The target is a type III secretion system chaperone from Hyphomicrobiales.

Target sequence: MTDLEFLTSLIAEVGTRDDDIAGVLRTSPNSWLVRFADVDVEIEHQASRDRLVFASVIGPTLAGNREAVLEALLCYGFLWRQTGGMRMALTEPGGDVLQLFDLEAARIDLATLTNVVVNMADNTRNWRVFLAAAADAGSIAAPAQAPAVDSMIRI

Starting minibinder sequence: GLEKIKELLREAAKKSPTLGYWASIAMKGLENPSPSVIPIVFVIVRQMIKEGEPELLNKIVDELEKYFKSELPGNAKMAEEAAEKVREQIALK

All structures and binding effects here are predictions from computer-generated interfaces, not measurements.

The complex with the Y21H mutant is likely far looser than with the starting design. Tyr21, in the binder's second helix, lies against the target's Asn65, Ala134 and Ala137. The smaller, more polar histidine keeps the alanines but loses Asn65, so it probably covers this patch less well. Binder Val43 also loses target Leu79, while binder Arg46 gains Phe78.

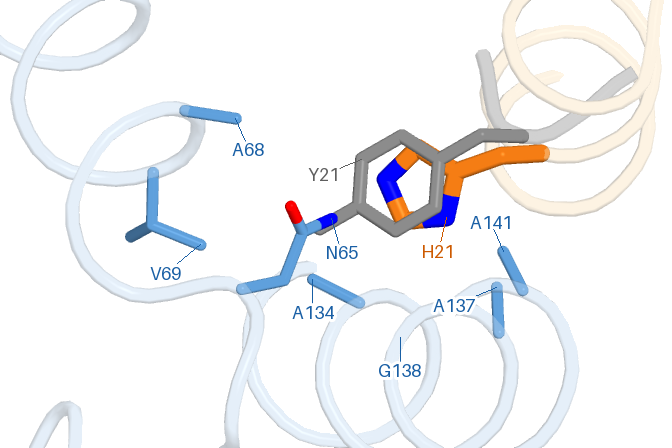
Y21H near target Asn65, Ala134 and Ala137, with the old side chain gray, the new one orange and target residues blue. Only one of the repeated predictions is pictured each time, with dashes for its possible hydrogen bonds; the text goes by what most predictions agree on, which may be fewer bonds.

Predicted affinity for S34D with R46K is reduced. At loop position 34, aspartate keeps serine's hydrogen bond to target Asn126. In the third helix, Arg46 grazes target Cys75, and lysine grazes Phe78 instead. These contacts do not explain the loss, though repulsion from nearby target Asp122 is possible.

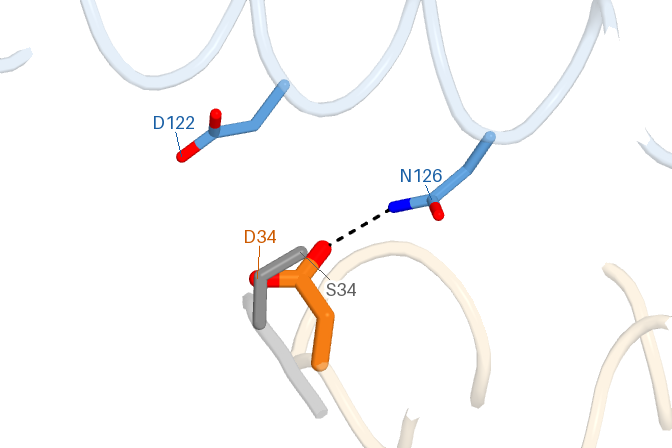
S34D beside target Asp122 and Asn126.

In the mutant carrying Q47N and A82N, the binder's modelled hold is much weaker. Originally, third-helix Gln47 rests on target Ala72, and fifth-helix Ala82 just reaches target Gln82. The mutant cannot be placed reliably. Asparagine tends to destabilize helices, but neither change can be singled out.

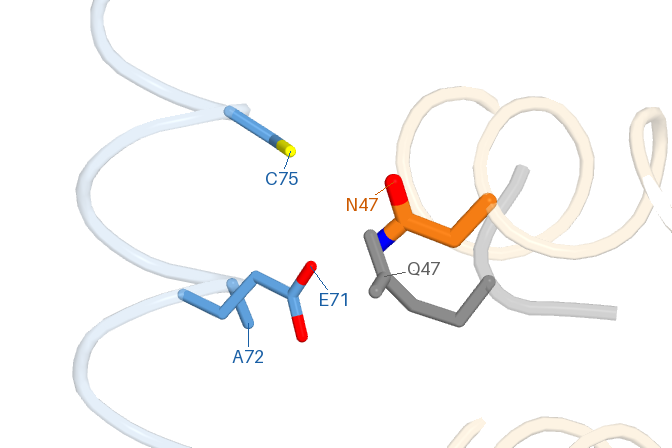
Q47N beside target Glu71, Ala72 and Cys75.

The mutant combining I25F, I40V and V41A is expected to bind far worse. All three original side chains meet target Phe130; Ile25 also covers Ala133 and Ala134, and Ile40 reaches Tyr76, Asn126 and Trp127. No dependable complex emerges. Enlarging one side chain while trimming two may spoil the fit around Phe130.

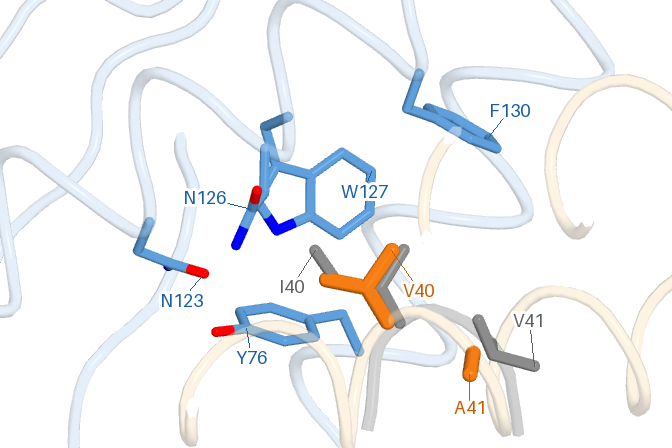
I40V and V41A near target Tyr76, Asn126, Trp127 and Phe130.

With I25E in place, predicted binding is much weaker than for the starting design. The mutant's position on the target is uncertain, but burying a charge against the nonpolar Phe130, Ala133 and Ala134 would plausibly be costly.

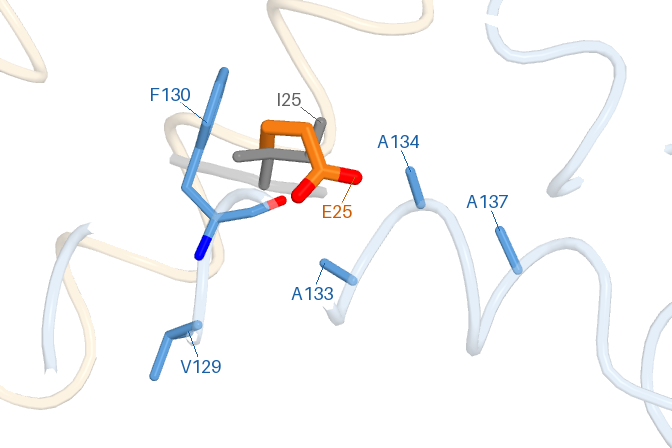
I25E facing target Phe130, Ala133 and Ala134.

Between the starting design and the E81F mutant, the better predicted binder is the starting design. Fifth-helix Glu81 only brushes target Gln82. Phenylalanine makes fuller contact, but binder Val43 loses target Leu79. A ring against a polar side chain may offer too little in return.

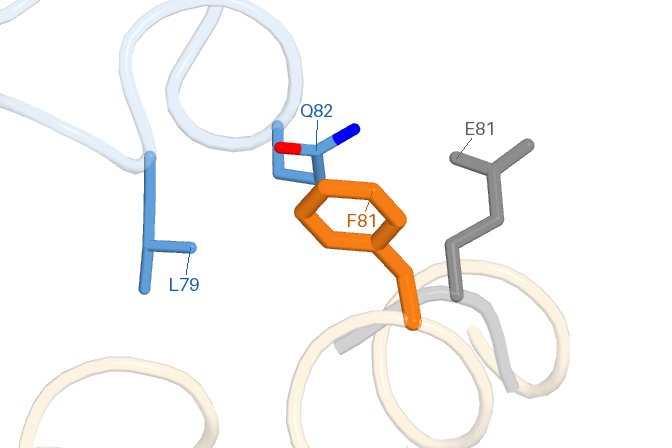
E81F beside target Leu79 and Gln82.

The complex with Q47E is likely looser than with the starting design. Glutamate keeps glutamine's contact with target Ala72, adds a hydrogen bond to its backbone and touches Glu71. That brings like charges together, and their repulsion probably outweighs the added contacts.

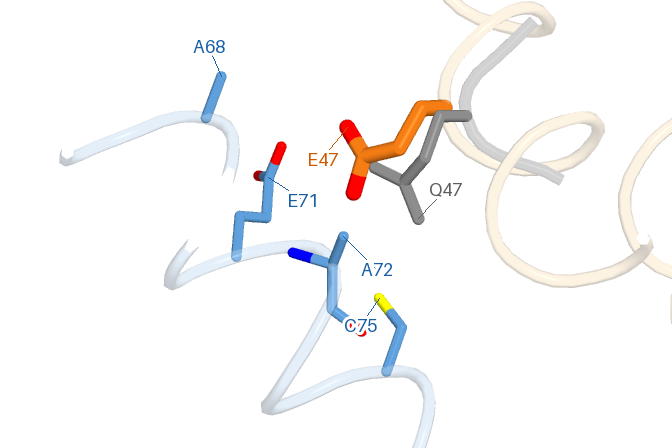
Q47E beside target Glu71 and Ala72.

Predicted affinity for I25S is essentially unaltered. Serine trades isoleucine's nonpolar contacts for a hydrogen bond to the backbone of target Phe130, and binder Val37 now meets that residue too. Binder Ile40 and Met78 lose target Asn126 and Gln82, respectively. Position 25 apparently tolerates a small, neutral polar group far better than glutamate. The change is not kept.

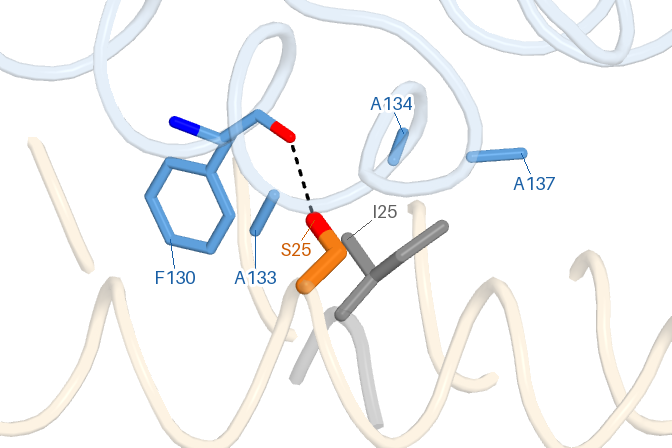
I25S facing target Phe130, Ala133 and Ala134.

In the mutant with S34R, S36K and P39L, the computed hold on the target is far weaker. Originally, both serines hydrogen-bond to target Asn126, and Ser36 also bonds to Asp122. Pro39, early in the third helix, sits against target Tyr76 and Thr83. No reliable arrangement is found for the mutant. Longer side chains may crowd this close approach, even with positive charges that could complement Asp122.

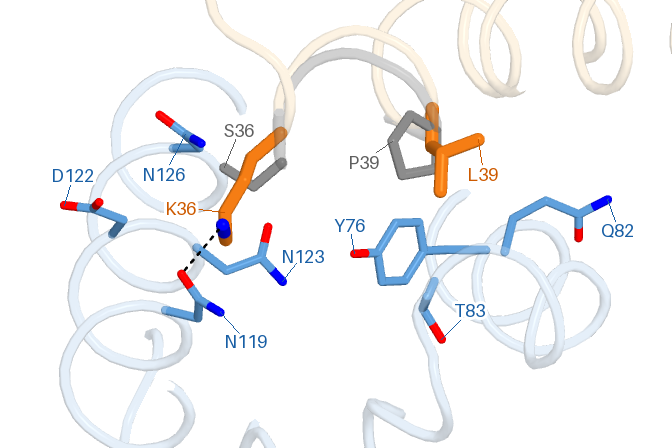
S36K and P39L near target Tyr76, Thr83, Asp122 and Asn126.

The mutant combining W22F, S24Y and I40F probably binds much worse. In the starting second helix, Trp22 covers target Ala68 and Ala72, while Ser24 skims Ala137. The mutant's placement is unresolved. A smaller ring at 22 could leave a gap, and new rings at 24 and 40 could clash, but their effects cannot be separated.

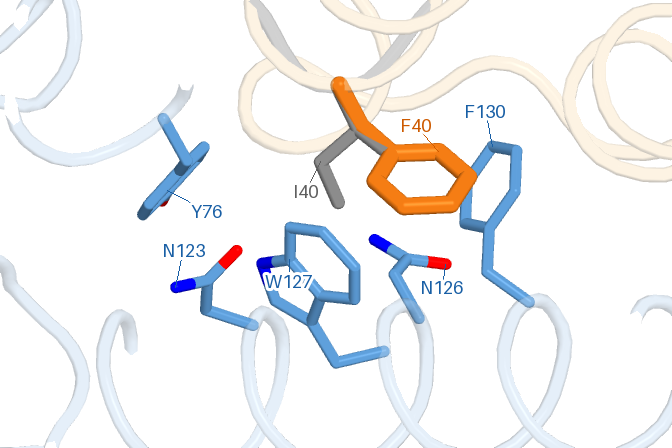
I40F, with the mutant laid onto the earlier design's pose, near target Tyr76, Asn126, Trp127 and Phe130.

With I44F and A82R in place, predicted binding is far weaker than for the starting design. Phe44 extends beyond isoleucine's contact with target Phe130 to Trp127, while Arg82 meets target Leu79 and hydrogen-bonds to Gln82. However, binder Pro39, Ile40 and Val41 lose Thr83, Asn126 and Phe130, respectively. The added bulk may lever the third helix away.

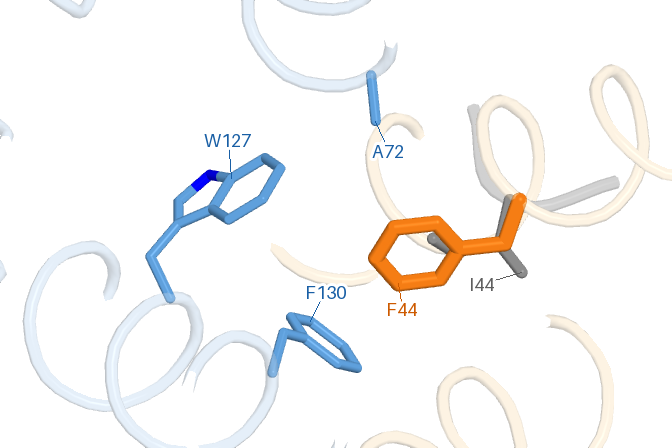
I44F near target Ala72, Trp127 and Phe130.

Of the starting design and the Q47M mutant, the mutant is predicted to bind better. Methionine retains target Ala72 and also lies along Glu71. Flexible and uncharged, it can plausibly cover both without the repulsion glutamate brings. Q47M is carried forward as the best design so far.

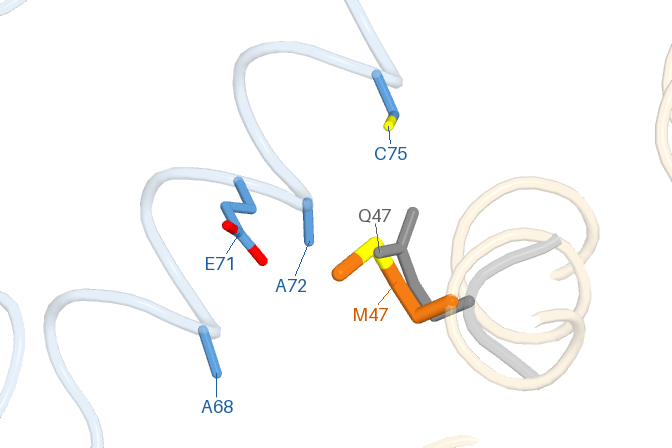
Q47M beside target Glu71 and Ala72.

Adding K50R, A82L and K85M likely gives a tighter complex than the best design so far. In the third helix, Lys50 has no lasting partner, whereas arginine forms a salt bridge with target Glu71. In the fifth, Leu82 settles against target Leu79 and Gln82. Met85 keeps lysine's contact with Leu79, adds Phe78 and removes a positive charge near target Arg81. Binder Glu81 loses its contact with Gln82. Better charge matching and nonpolar coverage may both contribute, and all three changes are kept.

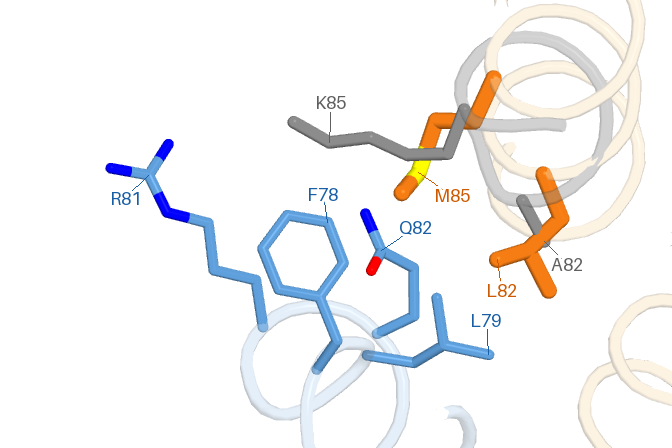
K85M and A82L near target Phe78, Leu79, Arg81 and Gln82.

Predicted affinity with Y21F and G29N added is improved over the best design so far. Phenylalanine preserves tyrosine's contacts with target Asn65, Ala134 and Ala137, suggesting the hydroxyl is dispensable. In the same helix, Gly29 scarcely reaches target Phe130, whereas asparagine lies against it and hydrogen-bonds to the backbone of Asn126. Binder Trp22 gains Phe130, while Ile40 and Val41 lose it and Ile40 also loses Tyr76. Neither change is tested alone, and both are kept.

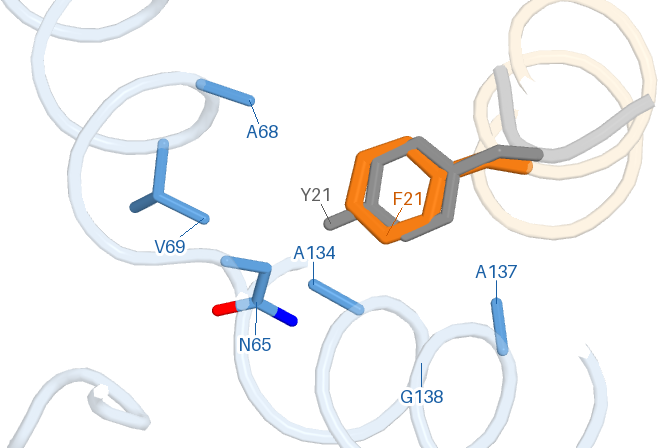
Y21F near target Asn65, Ala134 and Ala137.

In the mutant adding P17I, F21H and L82K, the modelled hold is weaker than for the best design so far. Second-helix position 17 has no stable target contact either way. His21 hydrogen-bonds to the backbone of target Ala137 but gives up Asn65 and Ala134, echoing Y21H. Lys82 keeps leucine's partners, yet binder Met78 and Glu81 lose target Gln82, and Met85 loses Phe78. Histidine is a plausible cause, though not an isolated one.

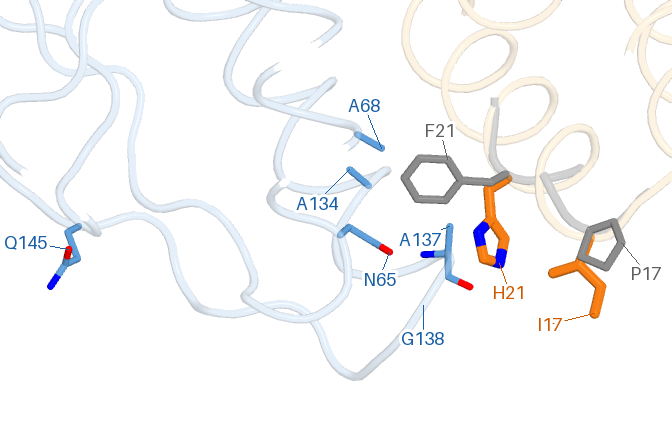
F21H and P17I, with target Asn65, Ala134, Ala137 and Gln145.

The best design overall carries Y21F, G29N, Q47M, K50R, A82L and K85M. It has a confidently modelled interface and is predicted to bind far better than the start.

Final sequence: GLEKIKELLREAAKKSPTLGFWASIAMKNLENPSPSVIPIVFVIVRMMIREGEPELLNKIVDELEKYFKSELPGNAKMAEELAEMVREQIALK

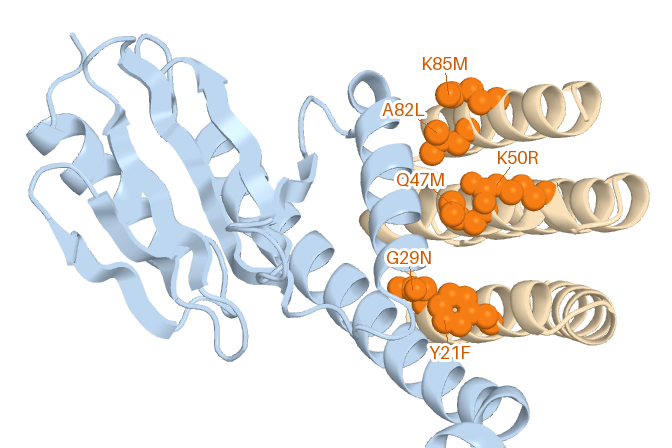
The final complex, with the target pale blue, the binder pale orange and the changed side chains as orange spheres.

The predictions favor a closely fitted, largely nonpolar binder face with polar partners at its edges. Around target Phe130 and the nearby alanines, they favor phenylalanine or tyrosine at binder position 21 and retaining Trp22, Ile40 and Ile44. Position 25 accepts isoleucine or serine. Ser34 and Ser36 supply short hydrogen-bonding side chains for target Asp122 and Asn126, joined by Asn29 at the Asn126 backbone, while Pro39 and Val43 cover Tyr76. Target Glu71 is best met by neutral Met47 and positive Arg50, and the Phe78 and Leu79 patch by nonpolar Leu82 and Met85. Support for positions 29, 50, 82 and 85 comes only from combined changes.

The predictions disfavor histidine at 21, glutamate at 25 or 47, and phenylalanine at 81. Less certainly, they warn against larger side chains at 34, 36, 39, 40 and 44. An added contact or hydrogen bond appears to offer little if it brings like charges together or displaces its neighbors.